# Tuning a minibinder against holo-acyl-carrier protein synthase

The target is holo-acyl-carrier protein synthase from Mycoplasmatota.

Target sequence: MNLGVDLVTISRFKNKNKEFIERLLSEEELVEFNKLDNEESKELFLARSWAIKEAIFKADNSYFKFNKINLIKINNEWNFKNFKISISHENDLLIAFVIKE

Starting binder sequence: SKIIKMYKRKIRELIRLAKKYDPEAYEKFKNAKTYDELVDVFEDYLELLVPKAKETGDTPELKRQRMVANSVLWDLLDAGESFYNLFKEVINNN

Folding the sequences together gives this model.
């Protein structure tokens, strides 16, 4: 299937342990994550990465190693290889939708 | 609790699929003796299932195997030793 969607509660990502974070985030994303200075932005960072990577996995199950998916923001859009990625969040909900092209 | 019941349901589905389609993988799940060993078994299982889909054609059951395996692995990573203990309880009673 060439599309995936994932809906998460952002607060679910409160107090995640080091191993969880290191398996979720690429090396480059860990550097950016560690620069964050408040818990709300950390929770959002993890929730966004999870939702996008889970949606990518649903679109293509070969991407099951989430820390090998390096999400790059270009022109205010998230990018990974040949995926089109759209996110929205409001209150404590975040949704990610991806299309594999 | 509600979350414990959800975890057990996922573990049982993983076990059912592994027993039916990949009995060697099921034995590795059953024989894992530590949290770290179980994480390694899950990763090996996913490494097996991905190329299998390309070789044999991707069936609904094979897709379910990958989806369930990935979901249970992330529960294990999230909950740590407490999930490992629950996993061993469930697999030893099946």
């Amino acid at each position: 299937m060439n599309l995936g969607v994932d809906l998460v509660t952002i607060s679910r990502f409160k107090n995640k342990n080091k191993e969880f974070i290191e398996r979720l985030l690429s090396e480059e994303e860990l550097v950016e994550f560690n620069k964050l200075d408040n818990e709300e932005s950390k929770e959002l960072f993890l929730a966004r990465s999870w939702a996008i990577k889970e949606a990518i996995f649903k679109a293509d199950n070969s991407y099951f190693k989430f820390n090998k998916i390096n999400l790059i923001k270009i022109n205010n859009e998230w990018n990974f290889k040949n995926f089109k990625i759209s996110i929205s969040h409001e209150n404590d909900l975040l949704i990610a939708f991806v299309i594999k092209e | 609790s509600k979350i414990i019941k959800m975890y057990k349901r996922k573990i049982r589905e993983l076990i059912r699929l592994a027993k039916k389609y990949d009995p060697e993988a099921y034995e590795k799940f059953k024989n894992a003796k530590t949290y770290d060993e179980l994480v390694d078994v899950f990763e090996d299982y996913l490494e097996l299932l991905v190329p299998k889909a390309k070789e044999t054609g991707d069936t609904p059951e094979l897709k379910r195997q990958r989806m369930v395996a990935n979901s249970v692995l992330w529960d294990l990573l999230d909950a740590g030793e407490s999930f490992y203990n629950l996993f061993k309880e469930v697999i030893n009673n099946n």

All structures and binding effects here are model predictions, so experiments might show something different.

## Round 1: Trp74Phe

Q: Is the binder's Trp74Phe variant worth pursuing for binding?

A: No, it is predicted to bind far worse than the starting sequence, which remains the working design. From the binder's fourth helix, Trp74 nestles against the target's Phe20, Arg23, Leu24, Trp50 and Phe66. Phenylalanine keeps the last two and picks up target Glu54, but lets go of the rest. The smaller ring probably fills this largely hydrophobic site less well.

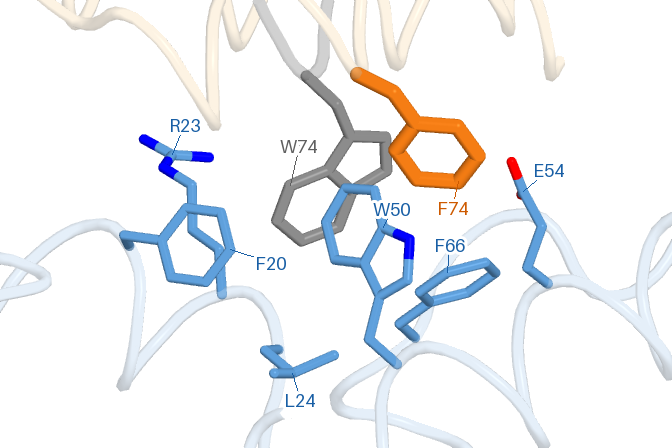
Trp74Phe, with the old side chain in gray, the new one in orange, and target Phe20, Arg23, Leu24, Trp50, Glu54 and Phe66 in blue. In every panel, a dashed line is a polar contact in that particular model; only those that persist from model to model count as bonds in the text.

## Round 2: Ser82Asp

Q: Is the Ser82Asp variant a stronger binder?

A: No, it is expected to bind about as well, so serine stays. Position 82 lies in the binder's fifth helix, where neither side chain makes lasting contact with the target.

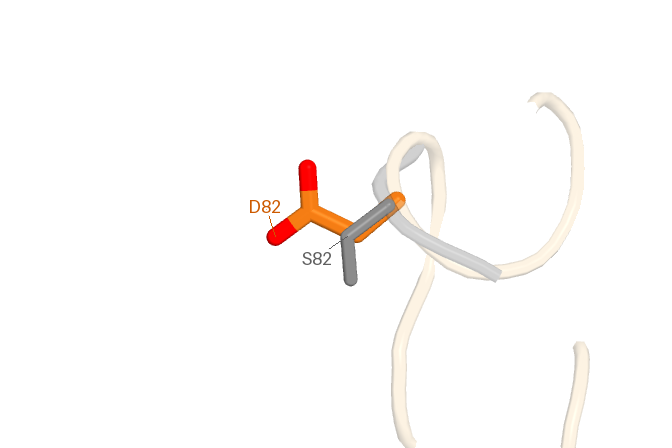
Ser82Asp, with no target residue near enough to draw.

## Round 3: Met67Arg

Q: With Met67Arg, would the binder hold the target more firmly?

A: No, less firmly, according to the prediction. Met67, in the fourth helix, rests against target Phe57 and Lys58. Arginine keeps the Phe57 contact but swaps packing against Lys58 for a hydrogen bond to its backbone. A positive charge beside a lysine may be a poor trade for methionine's nonpolar surface.

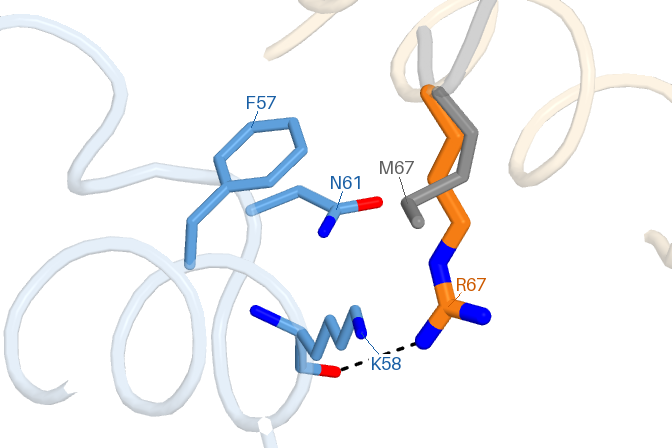
Met67Arg beside target Phe57, Lys58 and Asn61.

## Round 4: Asn70Val and Trp74Val

Q: What do Asn70Val and Trp74Val together mean for binding?

A: Greatly reduced predicted binding. Both sit in the fourth helix. Val70 touches target Phe57 as asparagine does, but Val74 keeps only target Trp50 among tryptophan's partners. Elsewhere, binder Asp36 and Val39 engage target Arg23, while binder Asp78 stops packing against target Lys16 and Phe20. Round 1 makes the missing tryptophan the likely cause, though Asn70Val's share is unknown.

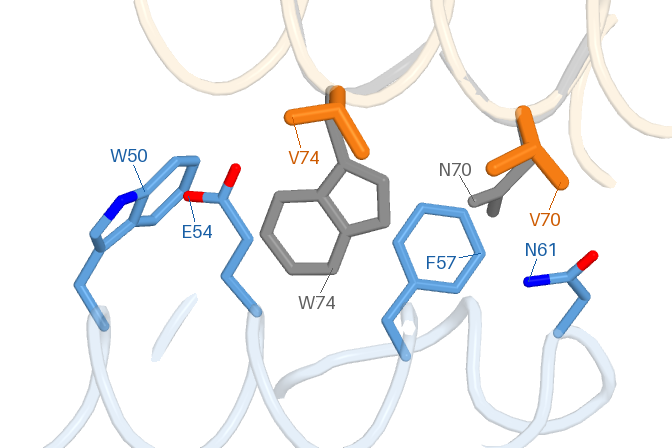
Trp74Val and Asn70Val, with the old binder overlaid on the new pose, near target Trp50, Glu54, Phe57 and Asn61.

## Round 5: Leu46Val and Trp74Phe

Q: Is the pairing of Leu46Val and Trp74Phe worth pursuing?

A: No, its computed binding is far worse. In the third helix, Val46 retains leucine's contact with target Phe64, and this time Phe74 reaches all of tryptophan's partners. Those contacts do not explain the drop. Since Trp74Phe also fares badly alone, how fully the ring fills the site may matter more than which residues it touches.

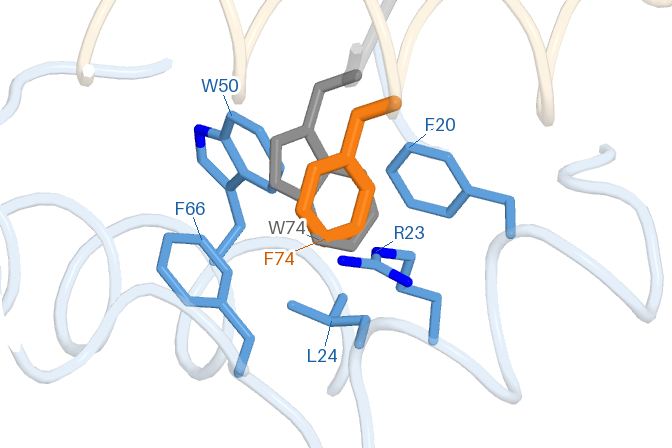
Trp74Phe among target Phe20, Arg23, Leu24, Trp50 and Phe66.

## Round 6: Glu89Lys

Q: Does Glu89Lys make a stronger binder?

A: No, predicted binding is about the same, and glutamate stays. The mutation reverses a charge in the fifth helix, but neither residue has a steady partner on the target.

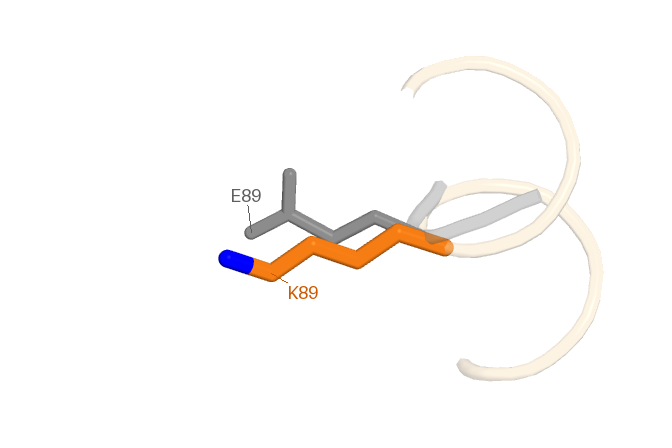
Glu89Lys, with no target residue within drawing range.

## Round 7: Val39Glu

Q: Would Val39Glu give the binder a firmer hold?

A: Yes, the modelled hold is firmer, and Glu39 joins the working design. Val39, in the third helix, only grazes target Arg23, whereas the longer, negatively charged glutamate forms a salt bridge with it. Glu39 also sits near the like charge of target Glu19, while binder Asp36 no longer does. The new bridge appears to outweigh any repulsion.

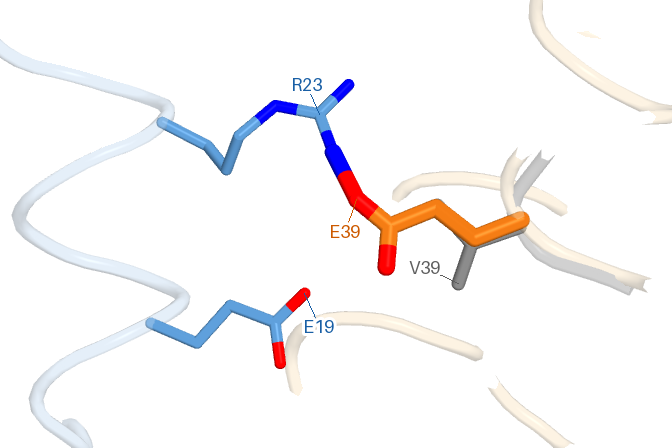
Val39Glu beside target Glu19 and Arg23.

## Round 8: Asp78Val

Q: What is the binding consequence of Asp78Val?

A: A large reduction in predicted binding. Asp78, in the fourth helix, lies against target Lys16 and Phe20, with a salt bridge to Lys16 and a backbone hydrogen bond with target Asn17. Valine keeps only the Phe20 contact, suggesting that nonpolar packing cannot replace those polar links.

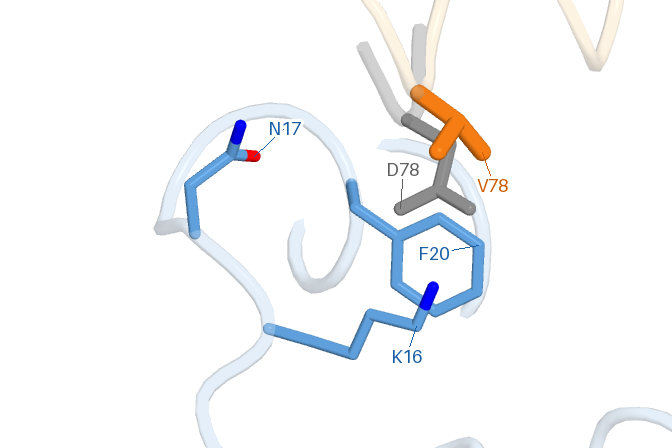
Asp78Val near target Lys16, Asn17 and Phe20.

## Round 9: Asp78Gln

Q: Is Asp78Gln worth pursuing for binding?

A: No, it is predicted to bind far worse. Glutamine still touches target Phe20 and hydrogen-bonds to target Lys16, but the salt bridge and the backbone link to target Asn17 are gone. Polarity alone seems insufficient here: aspartate's charge, and perhaps its short reach, look important.

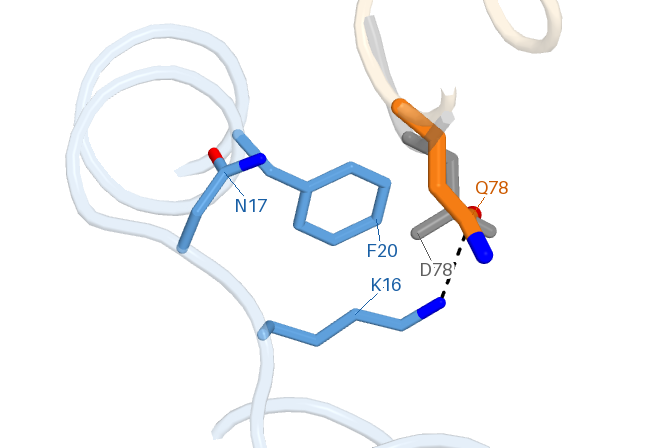
Asp78Gln with target Lys16, Asn17 and Phe20.

## Round 10: Glu47Asp

Q: Is the Glu47Asp variant a stronger binder?

A: No, it is modelled as a weaker one. Glu47, in the third helix, both leans on target Phe64 and forms a salt bridge with target Lys65. Aspartate, one carbon shorter, keeps the bridge but loses the ring contact, so length probably counts here.

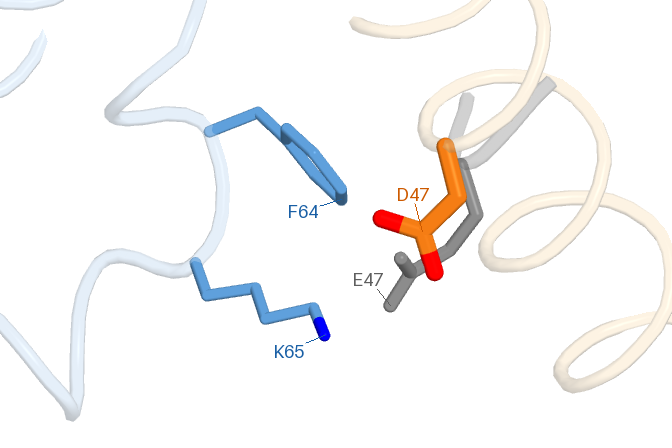
Glu47Asp beside target Phe64 and Lys65.

## Round 11: Glu39Tyr and Glu47Ile

Q: With Glu39Tyr and Glu47Ile, would the binder hold on more firmly?

A: No, its expected hold is far weaker. Tyr39 lies against target Arg23 and hydrogen-bonds to it, and Ile47 still meets target Phe64. Both are neutral, however, so the salt bridges to target Arg23 and Lys65 from these positions disappear. That plausibly explains the loss, although the two mutations' effects cannot be separated.

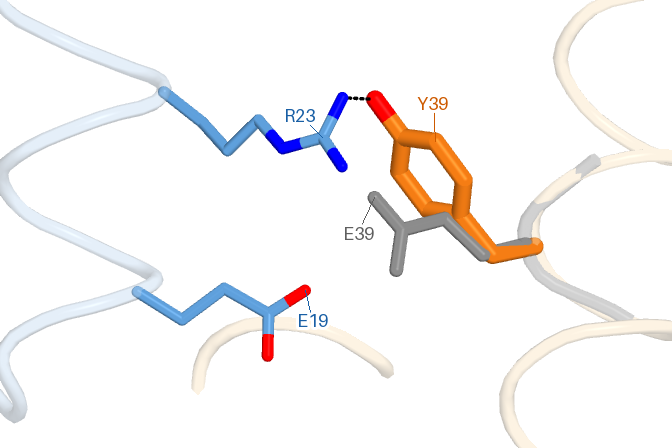
Glu39Tyr near target Glu19 and Arg23.

## Round 12: Glu39His and Glu43Asp

Q: How do Glu39His and Glu43Asp together affect binding?

A: They reduce predicted binding. His39 merely brushes target Arg23, giving up glutamate's salt bridge. One turn along the third helix, Asp43 preserves the bridge that Glu43 makes to the same arginine. The contacts point toward position 39, but neither mutation is tested alone.

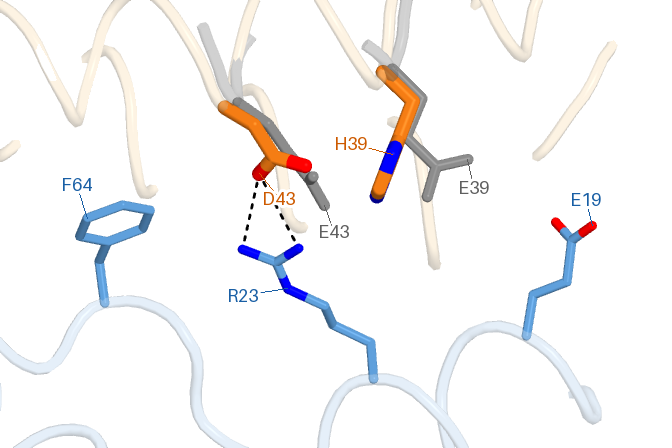
Glu39His and Glu43Asp with target Glu19, Arg23 and Phe64.

## Round 13: Glu43Gly

Q: Is Glu43Gly a mutation worth pursuing?

A: No, computed binding is far worse. Glycine removes this position's salt bridge to target Arg23, and binder Tyr35 and Leu77 both lose their packing against target Glu19. Glycine also tends to destabilize helices, which may add to the cost.

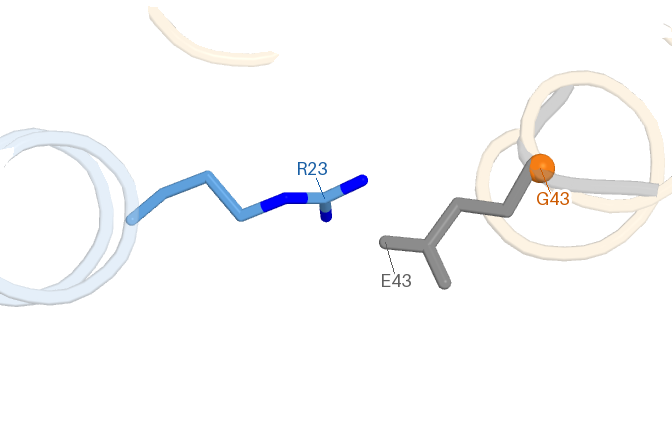
Glu43Gly beside target Arg23.

## Round 14: Arg66Lys

Q: Is the Arg66Lys variant a stronger binder?

A: Yes, it is predicted to be stronger, and Lys66 joins Glu39 in the working design. At this fourth-helix position, arginine and lysine both carry a positive charge, rest against target Asn61 and hydrogen-bond to it. The contacts leave the gain unexplained.

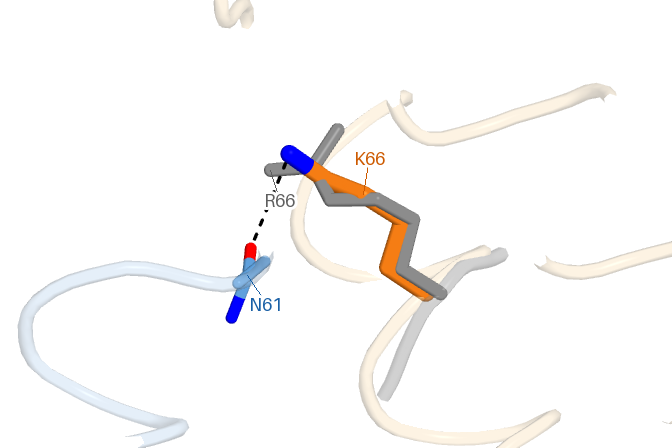
Arg66Lys next to target Asn61.

## Round 15: Asp78Ile

Q: Would Asp78Ile tighten the binder's grip?

A: No, the modelled grip is far looser. Isoleucine keeps target Phe20 but loses both the packing and the salt bridge with target Lys16, and binder Leu77 drops its backbone hydrogen bond with target Asn17. New contacts elsewhere, including a hydrogen bond from binder Asn70 to target Glu54, apparently cannot compensate. As with valine and glutamine, the missing charge is the likely problem.

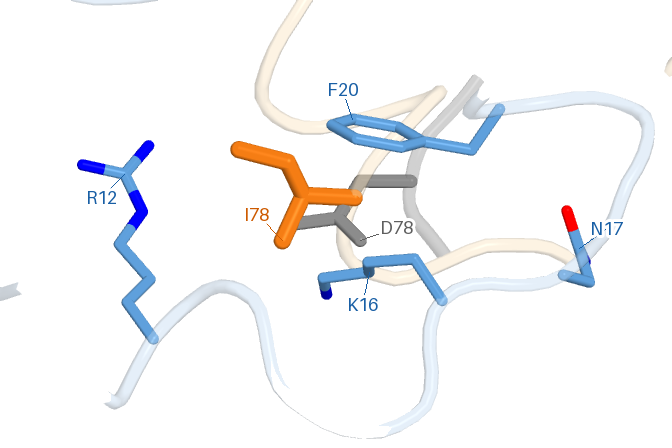
Asp78Ile among target Arg12, Lys16, Asn17 and Phe20.

## Round 16: Tyr35Lys and Asn70His

Q: What is the binding consequence of combining Tyr35Lys and Asn70His?

A: Enhanced predicted binding, so both enter the working design. In the third helix, Lys35 replaces tyrosine's packing against target Glu19 with a salt bridge. His70 keeps asparagine's contact with target Phe57, adds target Phe66 and hydrogen-bonds to target Glu54, as suits a ring that is both aromatic and polar. Either mutation or both could drive the gain, which comes even though binder Asp36 is again near the like charge of target Glu19.

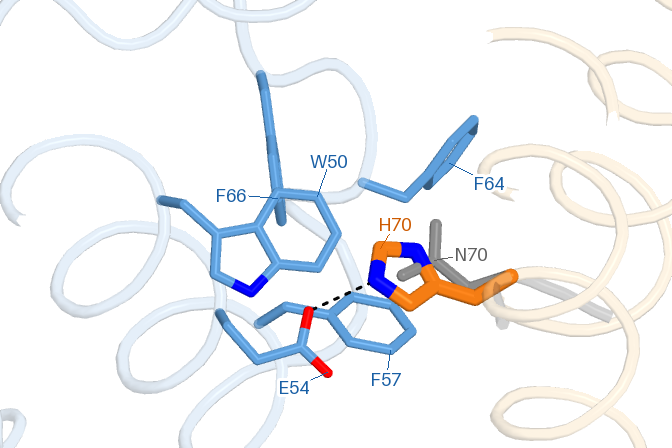
Asn70His among target Trp50, Glu54, Phe57, Phe64 and Phe66.

## Round 17: Leu77Lys

Q: Is the Leu77Lys variant worth pursuing for binding?

A: No, it is expected to bind far worse. Leu77, in the fourth helix, sits against target Glu19 and Arg23 and makes a backbone hydrogen bond with target Asn17. Lysine keeps only the Arg23 contact, placing two positive charges together. Binder Glu43 also loses its bridge to that arginine, and binder Asp78 its backbone link to Asn17. Repulsion may be unsettling the whole neighborhood.

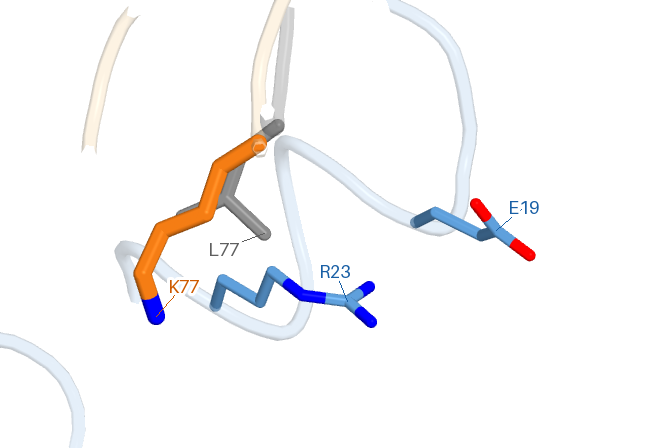
Leu77Lys beside target Glu19 and Arg23.

## Round 18: His70Met

Q: Does His70Met produce a stronger binder?

A: No, it is predicted to bind about as well, and histidine stays. Methionine gives up the hydrogen bond to target Glu54, keeps target Phe57 and Phe66, and adds target Phe64. The extra nonpolar contact may offset the lost bond, or that bond may contribute little.

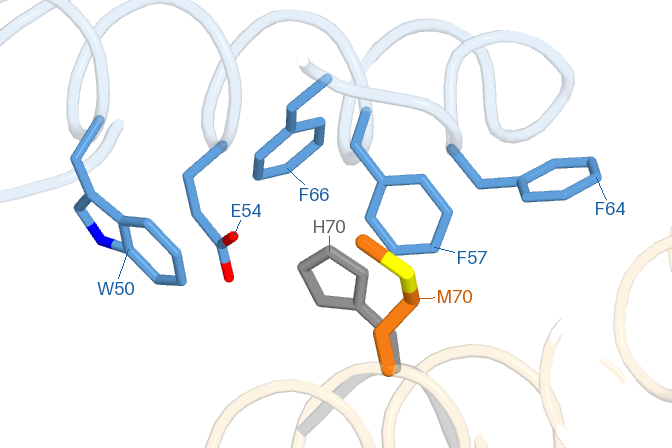
His70Met with target Trp50, Glu54, Phe57, Phe64 and Phe66.

## Round 19: Lys63Phe

Q: With Lys63Phe, would the binder hold the target more firmly?

A: No, the computed hold is about as firm as before, so lysine stays. Lys63, in the fourth helix, has no lasting target contact, and phenylalanine only skims target Asn61. Binder Glu43 gains a contact with target Lys65, to no evident benefit. Position 63 seems too peripheral for the ring to help.

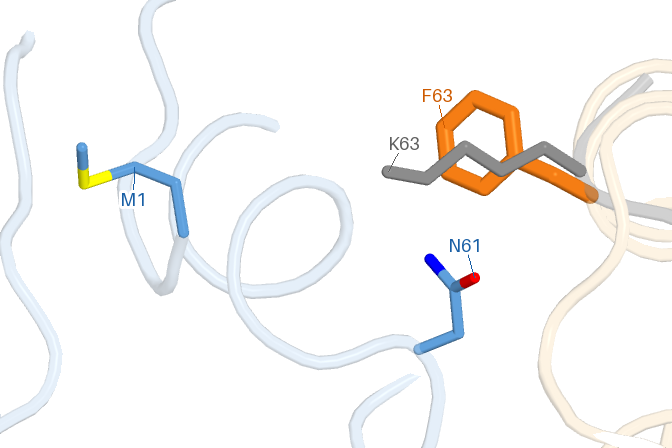
Lys63Phe near target Met1 and Asn61.

## The best design

The working design from round 16 ranks highest. It carries Tyr35Lys, Val39Glu, Arg66Lys and Asn70His, and is predicted to bind far better than the start, with a confidently modelled interface.

Final binder sequence: SKIIKMYKRKIRELIRLAKKYDPEAYEKFKNAKTKDELEDVFEDYLELLVPKAKETGDTPELKRQKMVAHSVLWDLLDAGESFYNLFKEVINNN

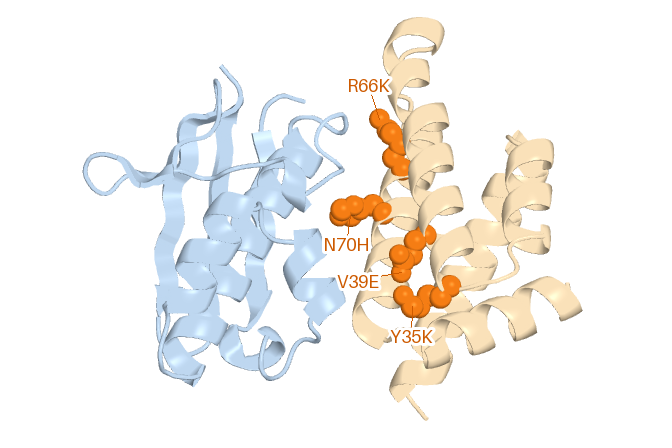
The whole final complex, with the target in pale blue, the binder in pale orange and the side chains that differ from the start as orange spheres.

## What this target wants from a binder

The predictions favor a large aromatic anchor with well-matched charges around it. The anchor is binder Trp74, set among target Phe20, Arg23, Leu24, Trp50 and Phe66. Every variant with a smaller residue there ranks far lower. Nearby, histidine and methionine serve about equally at binder position 70, both reaching target Phe57 and Phe66. Methionine is preferred to arginine at binder position 67, and lysine to arginine at 66.

Acidic side chains are favored opposite the target's positive charges: binder Glu39 and Glu43 for target Arg23, binder Glu47 for target Lys65, and binder Asp78 for target Lys16. At position 47, glutamate's length also lets it reach target Phe64. Binder Lys35 complements target Glu19, though its predicted benefit is seen only together with His70.

The modelled results argue against shrinking the anchor, neutralizing those acids, or replacing binder Leu77 with a positive charge beside target Arg23. The mutations tried at binder positions 63, 82 and 89, at or beyond the edge of the interface, leave predicted binding about where it is.